Modelled changes to a nanobody against a DUF7455 domain protein

The target was a DUF7455 domain-containing protein from an Actinomycetota bacterium.

Target sequence: MQEVTETEQEVTASSSQTAPLTAGDRCDSCGAQAYVRATLVFGELLFCLHHATLNKEALAANTLHWHDESDKLLAR

Starting nanobody, numbered sequentially along the chain: QVQLQESGGGLVQAGGSLRLSCVASGRSISDDLMVWFRQAPGKERKFVAAINSRGPAYAESVKGRFTISRDNAKNTVHLQMNSLKPEDTAVYYCHSRDTYTKEMYWGKGTQVTVSS

In silico complex, binder last:
């Protein structure tokens, strides 16, 4: 269980799974701005909202943490 | 500079097998997460499989049929595709991303066509 409400220091062995996504973070499917980070047991994939939706089920068995910042799109 | 080159695609009957290769140049892939995506006609790129030094991951639709592997001495990733189905028809792309620079690398893709 990787639910975190405090500082990033206590989240995981890798603090990067909850790190904020920026405009420099690009979707691994299409290169558009990423709003989702899927943390796997051995690495991470980044997705725009569209490709996150497309790939979520396919990755579910491999995903330790699904960090979703798509609410930034709603606030626009 | 950094290049990924896929090969091994082709036309095959359902139930058949193909072995894809992705050769990297310009950087070592030994520490990278290497990813295969595929893009079916009229569809978006979709995750197929990934591998790094800690092991592989597979999309549910290919688990048990596809095997991803890596040859670090040849800087190459392979995708062994068995029990192929018409729905596996797609262009298969090899991909990685530099963790520090965020630079994205894709190959040109290799076409896999599975006839029924």

All structures and effects described here came from a structural model and remain unverified predictions.

The first candidate combined G55F+P56H+A57F+H95G, and its affinity was estimated to be lower than that of the starting design, which remained the parent sequence. In that parent, the binder's Gly55 and Pro56, in CDR2, grazed the target's Phe42, and its Ala57 rested against the target's Phe42 and Asn62. In CDR3, His95 hydrogen-bonded to the target's Asp28. The model could not place the variant reliably. Three new rings may have crowded CDR2 while glycine gave up the hydrogen bond, but no swap could be blamed individually.

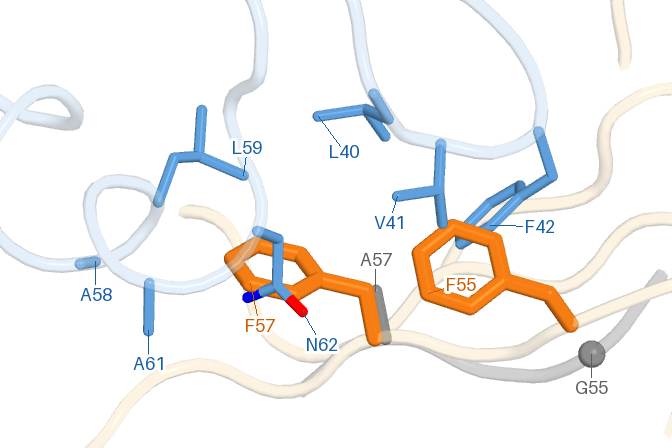
A57F and G55F laid onto the parent's pose near the target's Phe42 and Asn62, with old side chains gray, new ones orange and target residues blue. Here and below, any dashes link polar atoms that lie close in one sampled model; a bond that most other predictions lack is treated as absent in the text.

With G55E, the binder was predicted to bind about as avidly as before. Glutamate gave this CDR2 position a side chain that lay against the target's Phe42, which glycine had only brushed. Its two methylene groups can cover part of an aromatic ring, but the added contact brought no evident benefit, and the swap was not kept.

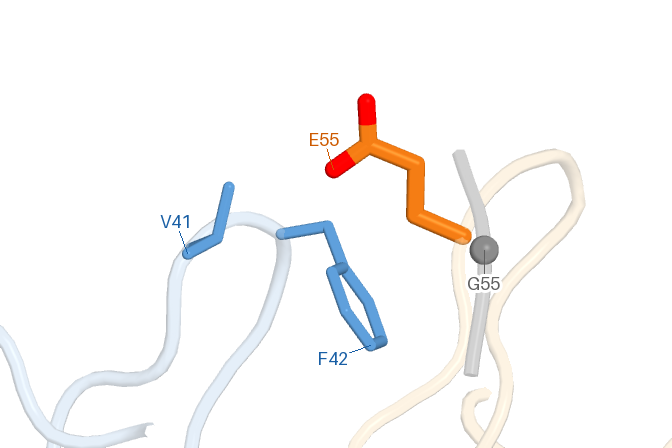
G55E beside the target's Val41 and Phe42.

By the model's reckoning, P56T made a stronger binder, and it became the parent sequence. Threonine, like proline, only skimmed the target's Phe42. Elsewhere, the binder's framework Trp106 gained contact with the target's Cys30, while three interactions disappeared: binder Val35 with target Leu45, binder Glu44 with target His51, and binder Lys102 with target Asp25. These contacts did not explain the gain. One possibility is that removing proline's backbone constraint let CDR2 settle more comfortably.

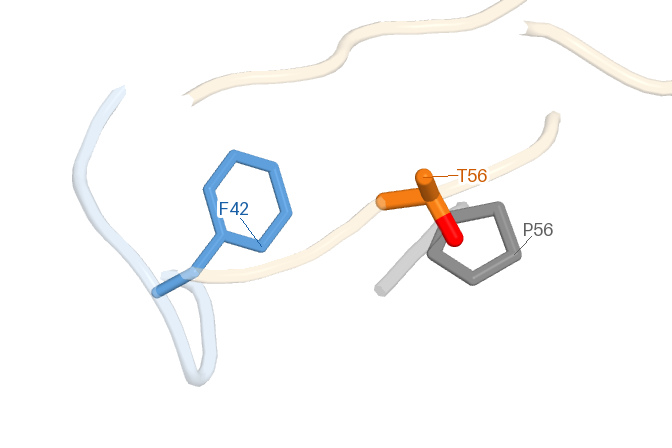
P56T near the target's Phe42.

G55E, now made alongside Thr56, was judged a probable loss in affinity. The glutamate again lay against the target's Phe42, but the binder's Arg54 lost its contact with that ring, and its Trp106 parted from the target's Cys30. A swap that had been neutral beside proline was thus unfavorable beside threonine, suggesting that neighboring positions in this loop depended on each other.

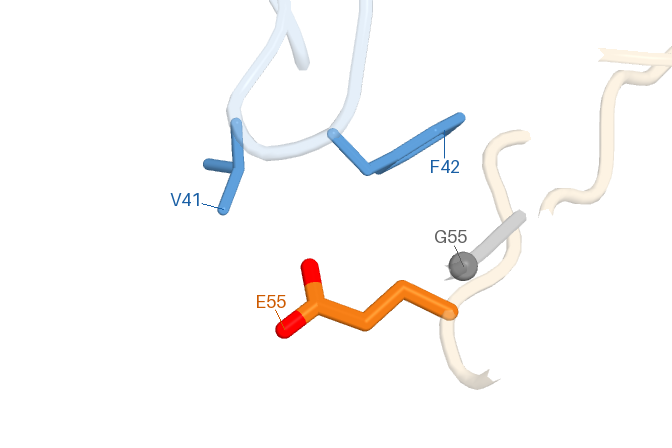
G55E with the target's Val41 and Phe42.

T99R probably left the binder holding the target just as tightly. Neither threonine nor arginine made a lasting target contact from this CDR3 position, so the added positive charge apparently had nothing to act on. The parent sequence was unchanged.

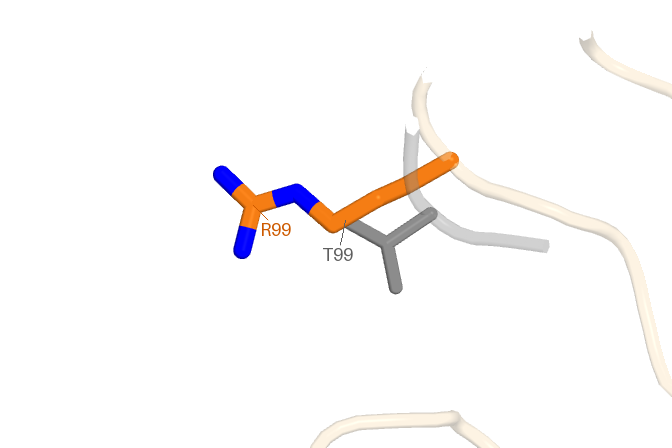
T99R, with no target residue close enough to be drawn.

M104L did essentially nothing to predicted binding and was not adopted. In CDR3, methionine had lain along the target's Arg26, Cys27 and Asp28, whereas the shorter, branched leucine reached only Arg26. The contacts it gave up seemed to contribute little.

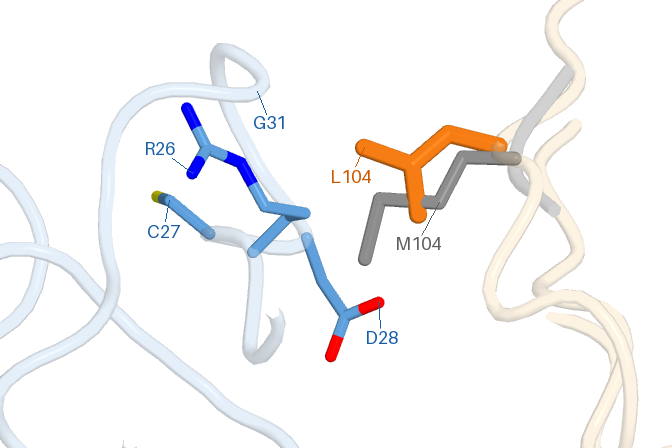
M104L beside the target's Arg26, Cys27 and Asp28.

The affinity of L33Y+R54V+Y58Q+A59M was estimated to be lower than that of the parent sequence. In CDR1, Leu33 had touched the target's Phe42, and tyrosine extended to the target's Glu44 and Leu45 as well. In CDR2, Val54 kept the contact with Phe42, Gln58 kept a backbone hydrogen bond to the target's Asn62, and Met59 leaned on the target's Ala58, which alanine had hardly reached. The binder's Glu44 regained its hydrogen bond to the target's His51, and its Arg97 formed a salt bridge with the target's Glu44, although its Trp106 left the target's Cys30. This mostly richer set of contacts did not account for the decline.

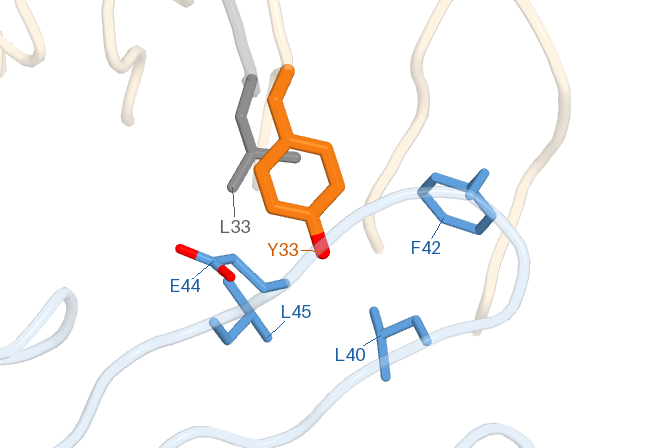
L33Y among the target's Leu40, Phe42, Glu44 and Leu45.

With L33V, the binder was expected to bind less avidly. Valine is one carbon shorter than leucine, and it only grazed the target's Phe42, Glu44 and Leu45. The binder's Glu60 also lost a backbone hydrogen bond with the target's Ala58. New contacts from binder Lys46 to target Leu54 and from binder Arg97 to target Asp28 did not compensate. Leucine's reach was probably needed to meet the Phe42 ring properly.

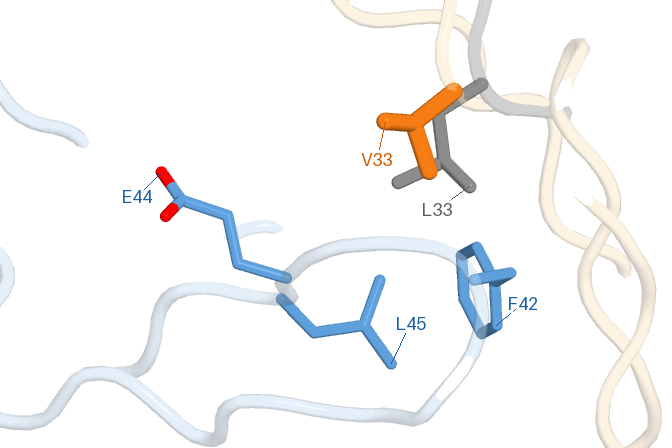
L33V facing the target's Phe42, Glu44 and Leu45.

By the model's reckoning, T56S was as good a binder as the parent sequence, which kept its threonine. Serine made the same faint contact with the target's Phe42, and the binder's Lys102 recovered its salt bridge with the target's Asp25. Threonine's methyl group therefore seemed dispensable, consistent with the earlier gain having come from replacing proline with a small, more flexible residue.

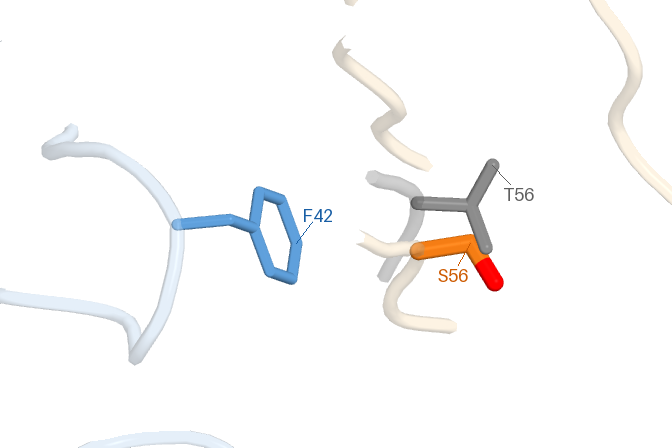
T56S near the target's Phe42.

G55S was assessed as probably a weaker binder. Serine sat against the target's Phe42 more fully than glycine had, and three polar links appeared, from the binder's Glu44, Arg97 and Lys102 to the target's His51, Glu44 and Asp25, respectively. As with glutamate in this parent, however, the binder's Arg54 came away from Phe42 and its Trp106 from the target's Cys30. The backbone bond between binder Glu60 and target Ala58 went too. Either side chain may have disturbed the way this version of CDR2 was seated.

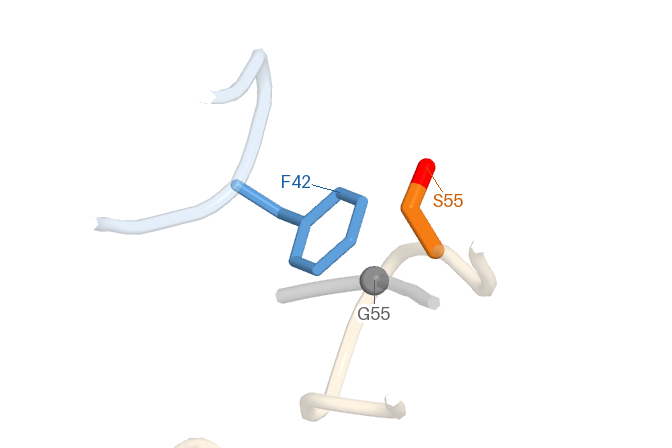
G55S beside the target's Phe42.

L33W probably left the binder gripping the target less tightly. Where leucine had met only the target's Phe42, tryptophan spread over Leu40, Phe42, Gly43, Glu44 and Leu45 and hydrogen-bonded to the backbone of that Glu44. Meanwhile, the binder's Ala57 lost contact with Phe42 and its Trp106 with the target's Cys30. The large ring may have won its own contacts by displacing others. With valine also unfavorable, position 33 appeared to suit a medium-sized side chain.

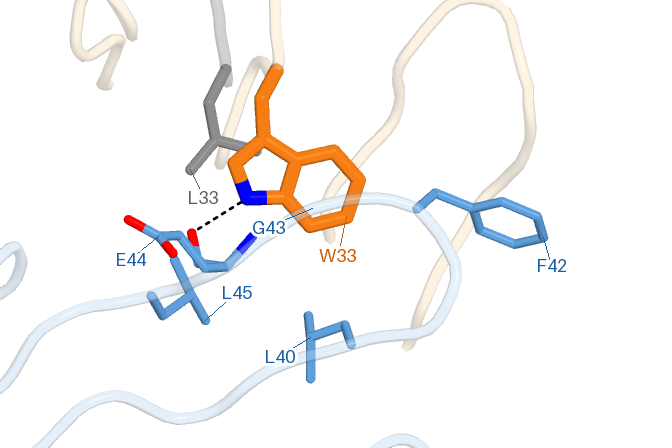
L33W against the target's Leu40, Phe42, Gly43, Glu44 and Leu45.

R97G sharply reduced predicted binding. From CDR3, Arg97 had formed a salt bridge with the target's Asp28 and a hydrogen bond to the backbone of the target's Glu44, linking two separate stretches of that chain. With glycine, the model found no dependable arrangement for the complex. This single swap marked position 97 as a likely anchor, although glycine may also have loosened the loop.

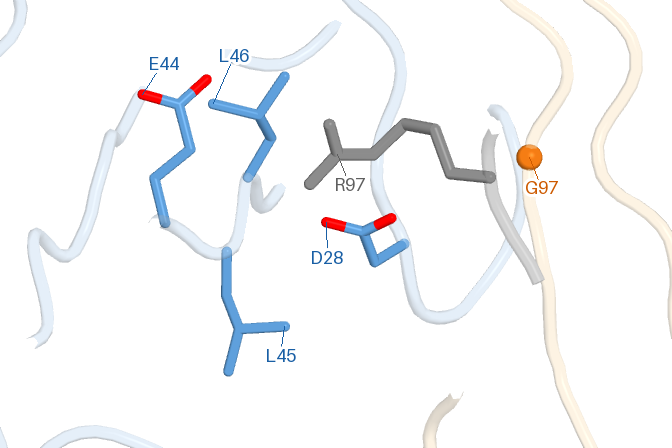
R97G laid onto the parent's pose, with the target's Asp28, Glu44, Leu45 and Leu46.

The affinity of N52K+G55E+A59W+M104L was estimated to be higher than that of the parent sequence, and all four swaps were carried forward. In CDR2, Lys52 stayed against the target's Phe42 but lacked asparagine's hydrogen bond to its backbone, and Glu55 added contact with the same residue. Trp59 covered the target's Ala58 and hydrogen-bonded to the target's Glu57, far more than alanine had offered. Leu104 again reached only the target's Arg26.

Elsewhere, the binder's Phe47 gained contact with the target's Ala58, and the links from binder Glu44 to target His51 and binder Lys102 to target Asp25 returned. The binder's Phe37, Arg54 and Glu60 lost their contacts with the target's Ser29, Phe42 and Ala58, respectively. Since neither G55E nor M104L had helped alone, Lys52, Trp59 or the combination was the likelier source of the gain. Tryptophan suits such a helix surface, offering a broad nonpolar face and a hydrogen-bond donor, but its contribution was not isolated.

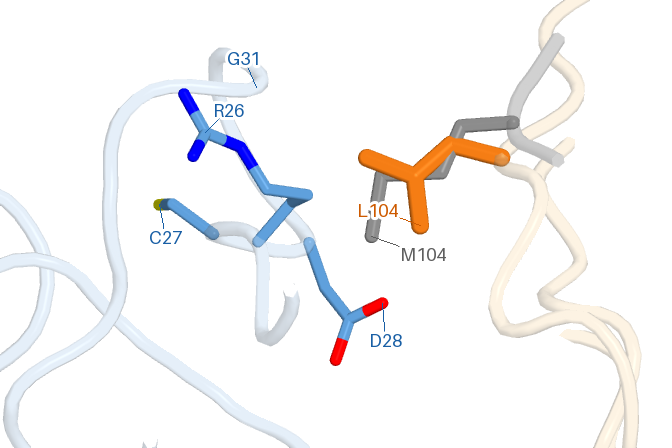
M104L, one of the four swaps, beside the target's Arg26, Cys27 and Asp28.

With L104F, the binder was predicted to bind less avidly. Phenylalanine touched the target's Arg26, Cys27 and Asp28, just as methionine once had, while leucine met only Arg26. The contacts therefore did not explain the loss. A rigid ring may have fitted this polar loop less easily than either aliphatic side chain.

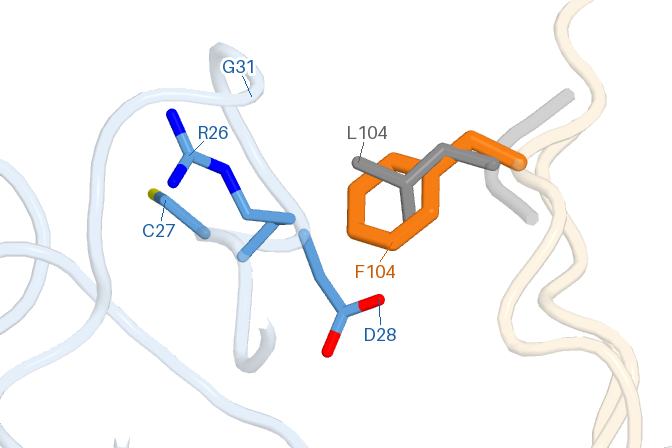
L104F beside the target's Arg26, Cys27 and Asp28.

By the model's reckoning, L33V+K52N+W59A+T99R was a far weaker binder than the parent sequence. The binder's Leu33 had been touching the target's Phe42 and Leu45, and valine kept only Phe42. Asn52 restored the hydrogen bond to that residue's backbone, and Arg99, like threonine, made no steady contact. Ala59 lost the bond to the target's Glu57 and scarcely reached the target's Ala58, which the binder's Phe47 also left. The binder's Glu55 picked up the target's Val41. L33V had been unfavorable alone and T99R neutral, so the size of the drop hinted that reverting positions 52 and 59 added to the cost.

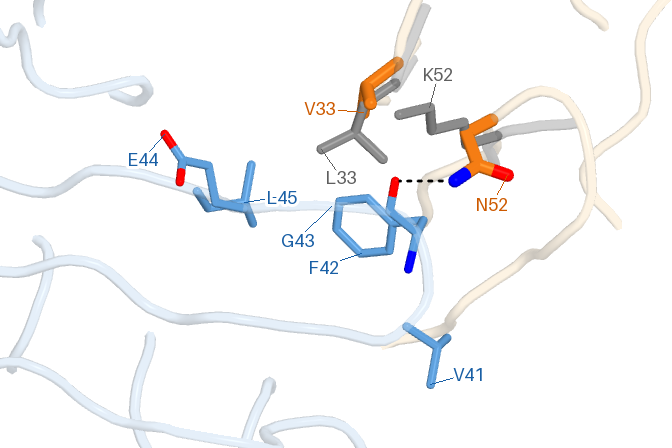
L33V and K52N near the target's Val41, Phe42, Glu44 and Leu45.

K52R+A57K+H95D+R97L was judged likely to bind much more weakly, and the model could not settle on a position for it. In the parent sequence, Lys52 and Ala57 both lay against the target's Phe42, His95 and Arg97 both engaged the target's Asp28, and Arg97 also reached the target's Glu44 backbone and Leu46. Aspartate at 95 would bring a like charge close to Asp28, and leucine at 97 cannot form a salt bridge. Both were plausible causes, though the CDR2 swaps could also have contributed.

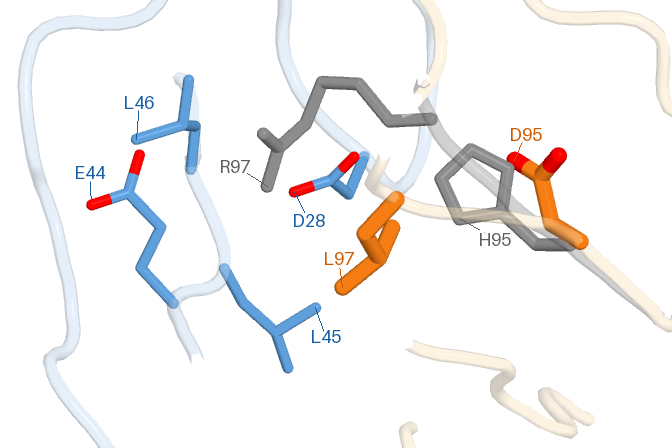
R97L and H95D laid onto the parent's pose, with the target's Asp28, Glu44, Leu45 and Leu46.

R97K probably left the binder holding the target more tightly, and it became the parent sequence. Lysine preserved both the salt bridge with the target's Asp28 and the hydrogen bond to the target's Glu44 backbone, and it nestled against Asp28 in place of the target's Leu46. Nearby, the binder's Phe37 touched the target's Ser29, its Arg45 hydrogen-bonded to the Ser29 backbone, and its Leu104 reached Asp28. The links from binder Glu44 to target His51 and binder Lys102 to target Asp25 were lost. The slimmer side chain may have let this target loop sit closer while retaining the positive charge that glycine and leucine lacked.

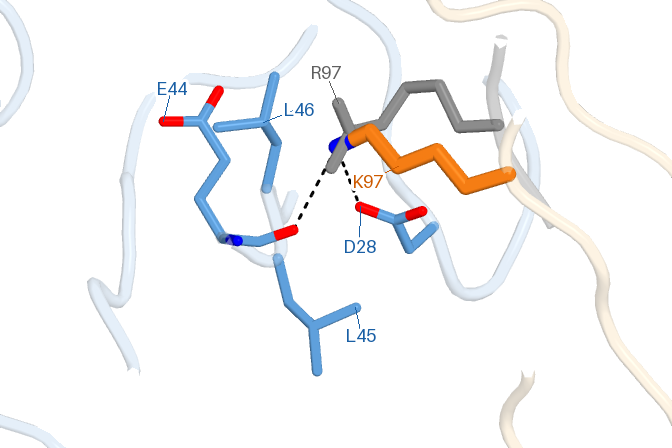
R97K with the target's Asp28, Glu44, Leu45 and Leu46.

E55T reduced predicted binding, so glutamate stayed. Both side chains lay against the target's Phe42, and the only contact lost was the hydrogen bond from the binder's Arg45 to the backbone of the target's Ser29. The local contacts offered no clear explanation, although a branched residue may have shifted CDR2 enough to affect the wider fit.

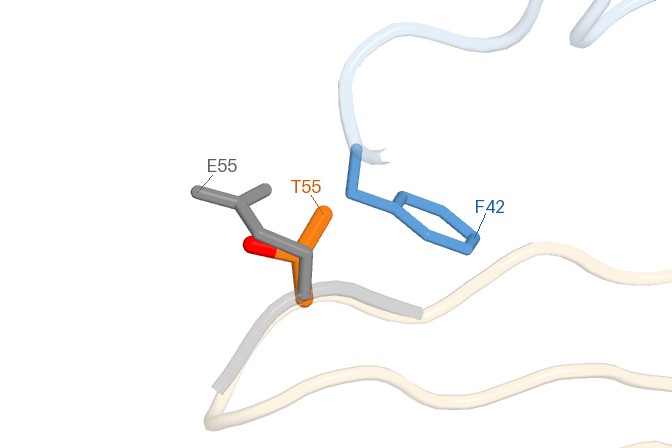
E55T beside the target's Phe42.

The best design overall carried N52K+G55E+P56T+A59W+R97K+M104L. It was predicted to bind far better than the starting nanobody, with moderate confidence in the modelled interface.

Final sequence: QVQLQESGGGLVQAGGSLRLSCVASGRSISDDLMVWFRQAPGKERKFVAAIKSRETAYWESVKGRFTISRDNAKNTVHLQMNSLKPEDTAVYYCHSKDTYTKELYWGKGTQVTVSS

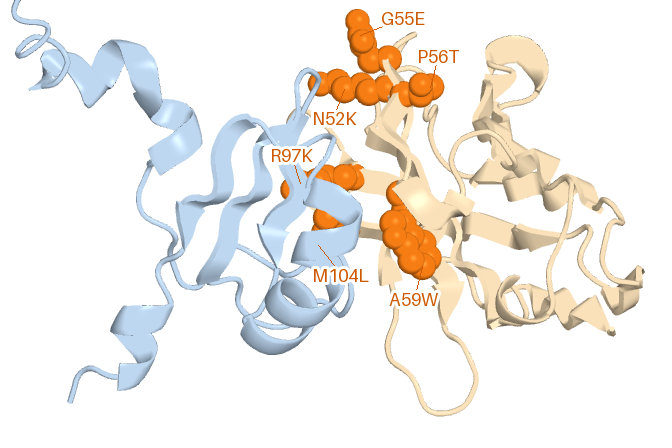
The whole final complex, with the target pale blue, the binder pale orange and the side chains that differ from the start as orange spheres.

The predictions favored a binder that held three parts of this target. The clearest requirement lay at the target's Asp28, where binder position 97 needed a positive side chain that also reached the target's Glu44 backbone, with lysine preferred over arginine. The binder's His95 added hydrogen bonds, though it was never changed alone, and its Phe37, Arg45 and Trp106 surrounded the same loop. Leucine or methionine suited position 104.

Around the target's Phe42, the model favored leucine at binder position 33 and threonine or serine at 56, with Ala50, Lys52, Glu55 and Ala57 completing the contact. Position 55 depended on context: glutamate fared worse than glycine in one parent but better than threonine in the final one. Along the target's stretch from Asn55 to Asn62, the favored design used the binder's Lys46 for a salt bridge to Glu57, Phe47 and Tyr58 for backbone hydrogen bonds, and Trp59 to cover Ala58, although the benefits of Trp59 and Lys52 were never separated.

The predictions argued against stripping the charge from position 97, shrinking or enlarging Leu33, and putting phenylalanine at 104. Contacts alone were a poor guide, since several swaps touched more of the target yet were predicted to bind it less well.